The target is nucleoside 2-deoxyribosyltransferase from a marine sediment metagenome.

Target sequence: MKVYLCGPMTGETYDEATKWRNETEYKLNVLGIETIDPFRGKAFLEVDGVLGNTNGKSPLESAAGIVTRDCWDVSRCDVLLVNFTGAKIVSIGSCFEIAWAYQRRIPIVIVMEEHGNVHDHCFIDICSGGFRVNSLDAAIELIERMS

Starting minibinder: GLREKLISVVEKAIKKSKNPEQKAKLKKLLDALKSGDDFKIAEAFLEYFDFAQSQGQVEKSAKLAFAFLALMMSGDDSDFFDEEELEEAFAPIN

Predicted structure:
Amino acid sequence: MKVYLCGPMTGETYDEATKWRNETEYKLNVLGIETIDPFRGKAFLEVDGVLGNTNGKSPLESAAGIVTRDCWDVSRCDVLLVNFTGAKIVSIGSCFEIAWAYQRRIPIVIVMEEHGNVHDHCFIDICSGGFRVNSLDAAIELIERMS
Amino acid sequence: GLREKLISVVEKAIKKSKNPEQKAKLKKLLDALKSGDDFKIAEAFLEYFDFAQSQGQVEKSAKLAFAFLALMMSGDDSDFFDEEELEEAFAPIN
């Protein structure tokens, strides 16, 4: 089983984007579950400690390159884990990945606060089929039971 | 449906815009929407959002992200977005 680590990058610090992914990867790997980290090789998006959407210096830094690799990574995962906890801005990149997983019938697990998250929208609930939890640990437990 | 609504809204936004960079991004988005190619649509949306965010239009990006999600989920007609709501998302950037 391969789990894609989906979540906002734009407007977050490098540490905010990577810390939860690294911790989640460790916990899943202990359970024998592999991960796909979309942040791998995307440090070029960091400007003054803050992550942006694109940086057009090379094919992988362009919008076309980012869309191509992210769509490929989603297409080869078994579960899309989406962590919206603490997000202040709606993540368009996460919405692309949710849409692609939904189209491919890949299960989507949403993590966000019970109330007040900027991603709390009916389309997010529809795409997840009700697989929404309030913490990463609850999501990891759910994913283990799905394996 | 929603794709045709987005095409109409983007055409109007191109006419209203006085910003050449905004116009160029919107024209690319218009071509992508007309093609029906999901990858071209995602590419053009990402480029437009990057531009809009660089101009301080972060809240407009939220409406566009959910419109994109709705478009990809149905691939088709959605009456959940009225034209005025979508027009706000593409308002002129000065």

All structures and binding outcomes here are computed estimates, and none has been measured.

## Variant F68Y

Problem: The binder's Phe68, in helix 4, rests against target Phe96. Is F68Y a weaker or stronger partner for the target?

Solution: Apparently neither, by prediction, so the starting sequence remains the working design. Tyrosine keeps Phe96, reaches target Ala99 and hydrogen-bonds to Trp100. Binder Glu43 loses contacts elsewhere, which may offset these gains.

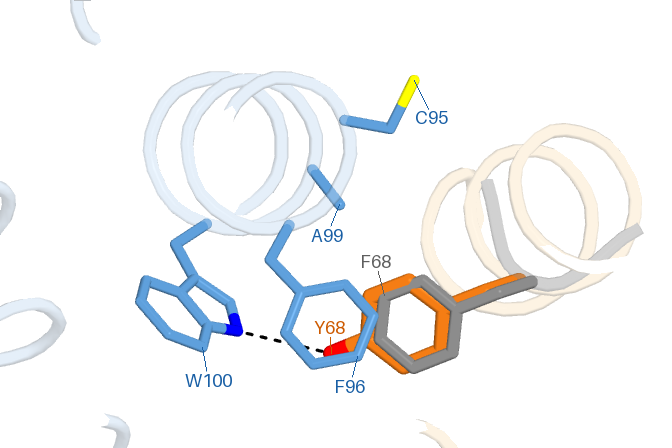
F68Y beside target Phe96, Ala99 and Trp100, with the old side chain gray, the new one orange and target residues blue. These views use one predicted model apiece and draw its polar contacts as dashes; the discussion ignores those that don't recur across predictions.

## Variant D38Y

Problem: Binder Asp38, in helix 3, only grazes target Gln103. With D38Y, does the binder become less sticky?

Solution: No, it is predicted to be about equally sticky, and Asp38 stays. Tyrosine finds no lasting contact, suggesting a peripheral position.

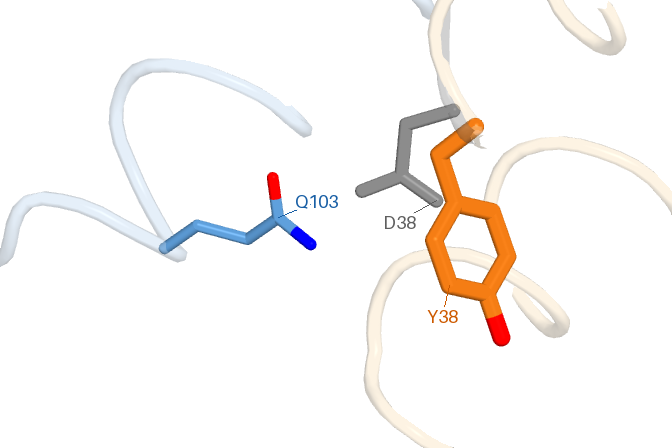
D38Y with target Gln103.

## Variant F49D

Problem: Binder Phe49, in helix 3, lies against target Ile92. How would you characterise the effect of F49D on binding?

Solution: Very favourable: predicted binding improves greatly, and this becomes the working design. Aspartate still touches Ile92 and adds a hydrogen bond to target Asn53. Binder Leu46 and Asp50 also gain hydrogen bonds to the target's Asn53–Thr54 loop. A short polar side chain probably lets this loop settle against the helix as a bulky ring cannot.

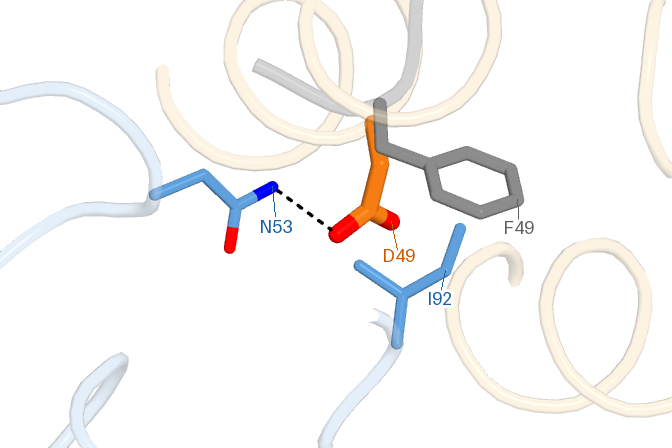
F49D with target Asn53 and Ile92.

## Variant F66Y

Problem: Binder Phe66, in helix 4, meets target Val90, His121 and Ile124. Does F66Y compromise recognition of the target?

Solution: No, predicted recognition is essentially unaffected, and Phe66 stays. Tyrosine keeps those neighbours, adds target Phe123 and hydrogen-bonds to the backbone of Val118. The shared ring probably does the useful work.

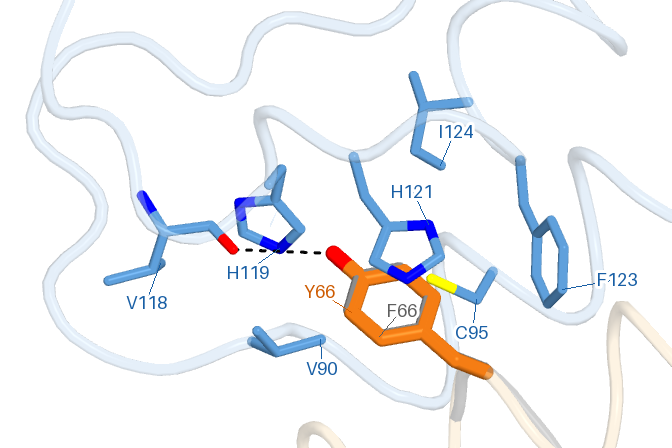
F66Y among target Val90, Val118, His121, Phe123 and Ile124.

## Variant M73V

Problem: Binder Met73, in helix 4, touches target Tyr102, Phe123, Ile126 and Cys127. Does M73V make a weaker or stronger partner?

Solution: Neither, the prediction suggests, so Met73 remains. Valine loses Ile126 but holds the rest, so a shorter hydrophobic group seems sufficient.

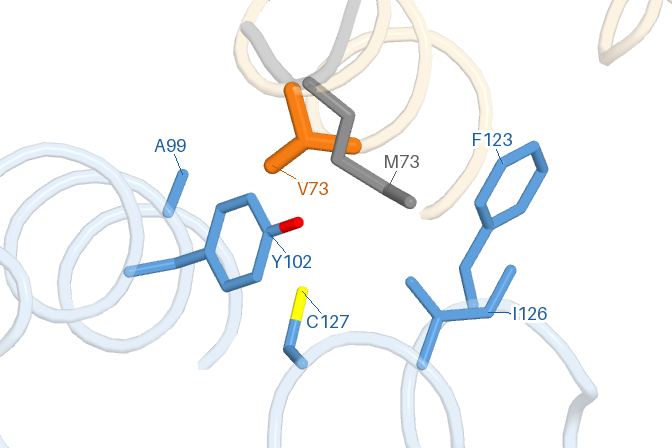
M73V near target Tyr102, Phe123, Ile126 and Cys127.

## Variant F39R

Problem: Binder Phe39, in helix 3, covers target Val67 and Cys71. Does F39R make the binder less sticky?

Solution: No, modelled stickiness is much the same, and the substitution is dropped. Arginine touches the same residues, perhaps through its hydrocarbon stem, while binder Ala42 gains target Trp100.

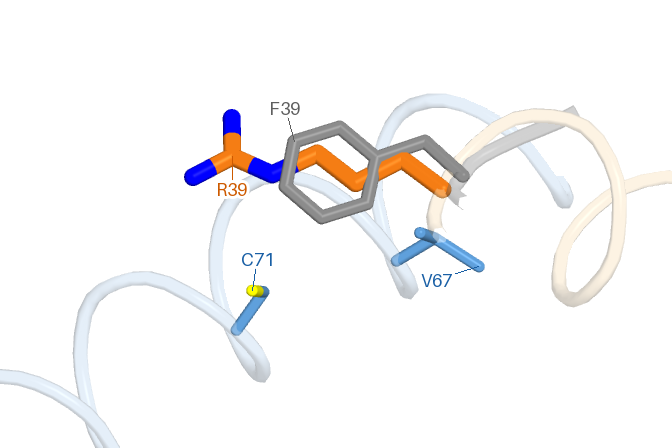
F39R with target Val67 and Cys71.

## Variant F68G

Problem: Binder Phe68 now contacts target Phe96 and Ala99. What is the effect of F68G on binding?

Solution: Neutral: computed binding hardly moves, and Phe68 stays. Glycine only brushes Phe96, which binder Met72 now reaches. Since neither enlarging nor removing the ring matters much, it probably contributes little.

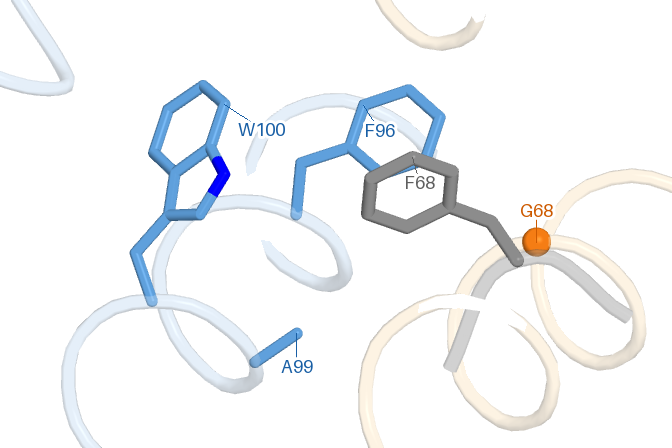
F68G with target Phe96, Ala99 and Trp100.

## Variant F80Q

Problem: Phe80, in a binder loop, leans on target Phe123. Does F80Q compromise recognition?

Solution: No, recognition is predicted to hold steady, and the working design is unchanged. Glutamine also reaches Phe123, so this contact seems not to need an aromatic ring.

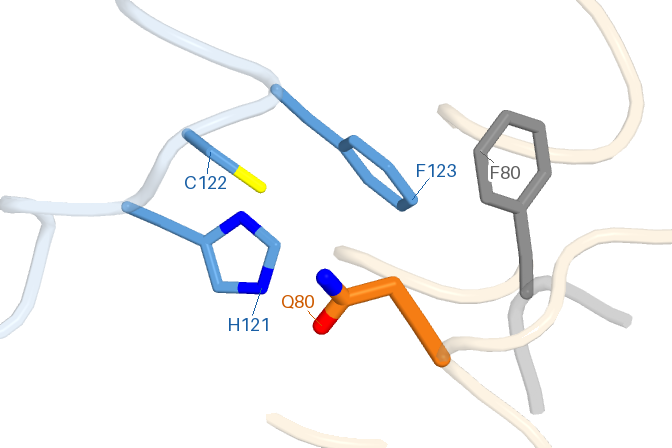
F80Q near target His121, Cys122 and Phe123.

## Variant L46I

Problem: Binder Leu46, in helix 3, nestles among target Asn53, Ala63, Ile66 and Phe96, and its backbone hydrogen-bonds to Asn53. Is L46I a weaker or stronger partner?

Solution: Weaker, according to the prediction, so Leu46 stays. Isoleucine keeps Ala63 and Phe96 but loses Ile66 and Asn53, hydrogen bond included. It is just as greasy as leucine, so branching nearer the backbone probably spoils the fit.

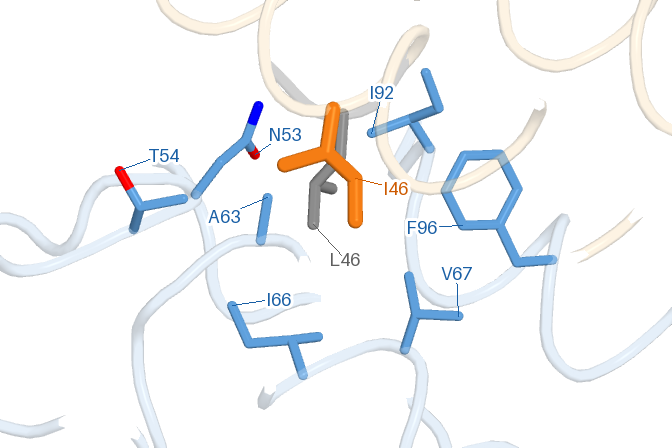
L46I among target Asn53, Ala63, Ile66 and Phe96.

## Variant F39M

Problem: Return to binder Phe39, over target Val67 and Cys71. With F39M, does the binder become less sticky?

Solution: No, it is predicted to become stickier, and Met39 joins the working design. Methionine keeps both contacts and reaches target Trp100, as does binder Ala42, though binder Asp50 loses a hydrogen bond to the backbone of target Thr54. A flexible, uncharged chain may fit this hydrophobic patch better than either a rigid ring or arginine.

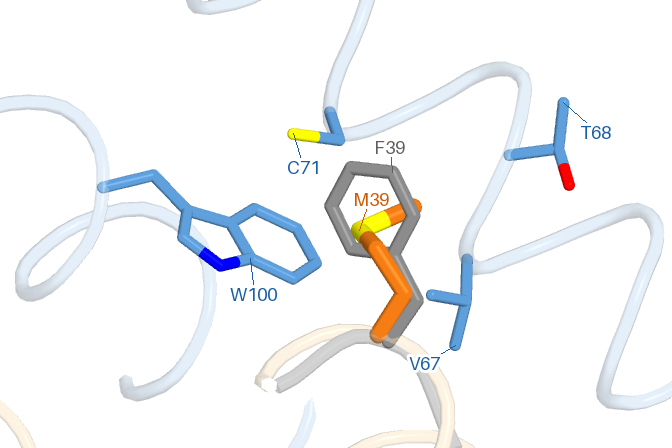
F39M with target Val67, Thr68, Cys71 and Trp100.

## Variant A42M

Problem: Binder Ala42, in helix 3, faces target Val67, Phe96 and Trp100. How would you describe the effect of A42M?

Solution: Very unfavourable: predicted binding suffers badly, and Ala42 stays. Methionine adds target Cys71 and binder Asp50 gains hydrogen bonds, but binder Leu46 loses target Ile66. The larger side chain probably crowds a tight space, which extra contacts cannot make up for.

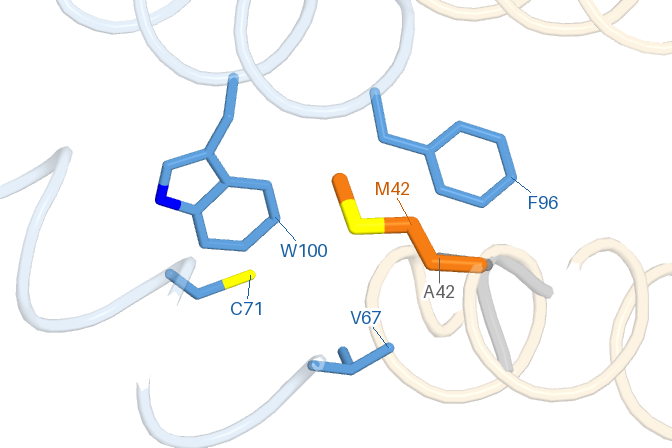
A42M among target Val67, Cys71, Phe96 and Trp100.

## Variant L69M

Problem: Binder Leu69, in helix 4, sits against target Cys95, Ile98, Ala99 and Phe123. Does L69M compromise recognition?

Solution: No, modelled recognition is about the same, and Leu69 remains. Methionine trades Ala99 for Ile124, so this hydrophobic hollow seems to accept either shape.

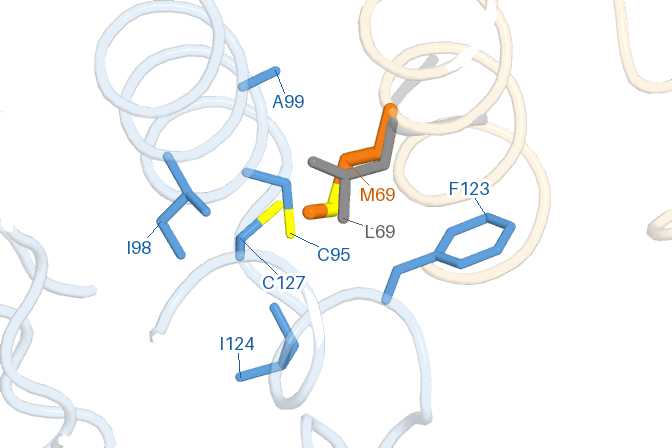
L69M among target Cys95, Ile98, Ala99, Phe123 and Ile124.

## Variant L46Q

Problem: Binder Leu46 still bridges target Asn53, Ala63, Ile66 and Phe96. Is L46Q a weaker or stronger partner?

Solution: Weaker, it appears from the model, and leucine is kept. Glutamine retains only Phe96, and binder Asp49 and Asp50 lose hydrogen bonds to Asn53. Taken with isoleucine, this suggests that the site needs both leucine's shape and its nonpolar character.

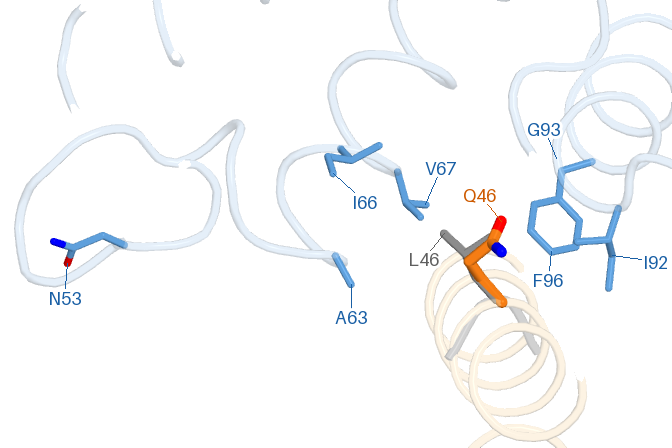
L46Q among target Asn53, Ala63, Ile66 and Phe96.

## Variant L64A

Problem: Binder Leu64, in helix 4, makes only glancing contact with target Ile92. Does L64A leave the binder less sticky?

Solution: No, the prediction makes it stickier, and Ala64 enters the working design. Alanine also just skims Ile92, and some contacts elsewhere disappear. The contacts do not explain this gain.

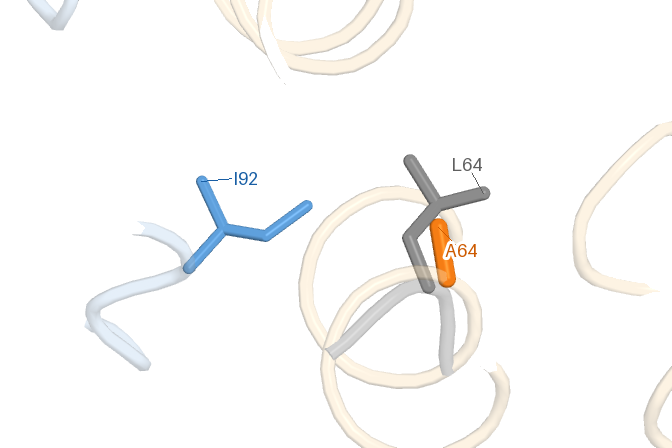
L64A with target Ile92.

## Variant D50E

Problem: Binder Asp50, in helix 3, hydrogen-bonds to the backbone of target Asn53 and to both backbone and side chain of Thr54. What does D50E do to binding?

Solution: The effect is neutral: predicted binding is practically unaltered, and Asp50 stays. Glutamate loses the bond to Asn53 but keeps those to Thr54, so a carboxylate of either length seems to serve.

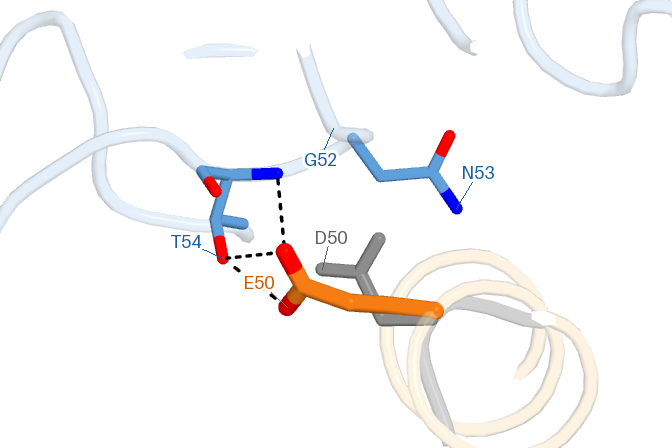
D50E with target Gly52, Asn53 and Thr54.

## Variant D49F

Problem: Binder Asp49 hydrogen-bonds to target Asn53 and touches Ile92. Does D49F compromise recognition?

Solution: Yes, predicted recognition is severely compromised, and Asp49 stays. The model cannot place this variant reliably, so its contacts are uncertain. Phenylalanine cannot make aspartate's hydrogen bond, and the result agrees with the earlier substitution in the opposite direction.

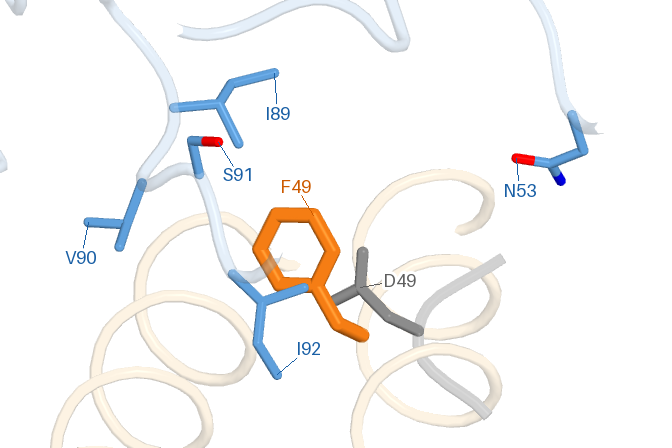
D49F near target Asn53, Val90 and Ile92.

## Variant S61A

Problem: Binder Ser61, in helix 4, lightly touches target Val90. Is S61A a weaker or stronger partner?

Solution: Weaker, by prediction, so Ser61 remains. Alanine makes no steady target contact, and binder Leu46 and Asp50 lose hydrogen bonds to target Asn53. The serine hydroxyl may support that arrangement indirectly, though the contacts do not show how.

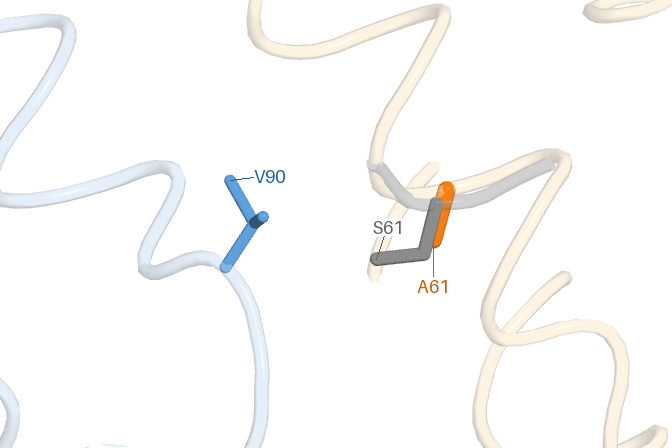
S61A with target Val90.

## What the target wants

The best design carries F39M+F49D+L64A. It has a confidently modelled interface and is predicted to bind far better than the starting design.

Final sequence: GLREKLISVVEKAIKKSKNPEQKAKLKKLLDALKSGDDMKIAEAFLEYDDFAQSQGQVEKSAKAAFAFLALMMSGDDSDFFDEEELEEAFAPIN

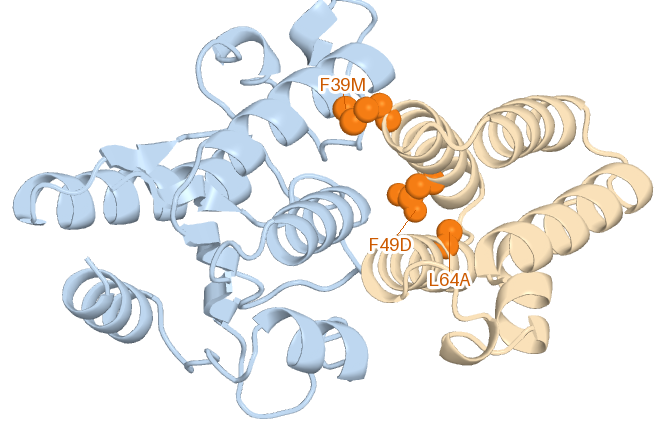
The final complex, with the target pale blue, the binder pale orange and side chains that differ from the start shown as orange spheres.

The predictions favor a hydrophobic face on binder helices 3 and 4, with a polar edge toward the target's Asn53–Thr54 loop. At that edge, they favor aspartate at binder position 49 and accept either aspartate or glutamate at 50. Along helix 3, they favor leucine at 46 against target Ala63, Ile66 and Phe96, a small alanine at 42, and methionine at 39 over target Val67 and Cys71.

Helix 4 covers the target surface from Val90 to Phe123 more forgivingly. Either tested aromatic residue serves at binder position 66, and either tested hydrophobic residue at 69 and 73. Positions 38, 68 and 80 tolerate very different side chains. Ser61 and Ala64 are favored despite scant direct contact.

The changes to avoid, by these predictions, are bulk at 42, phenylalanine at 49, isoleucine or glutamine at 46, and alanine at 61.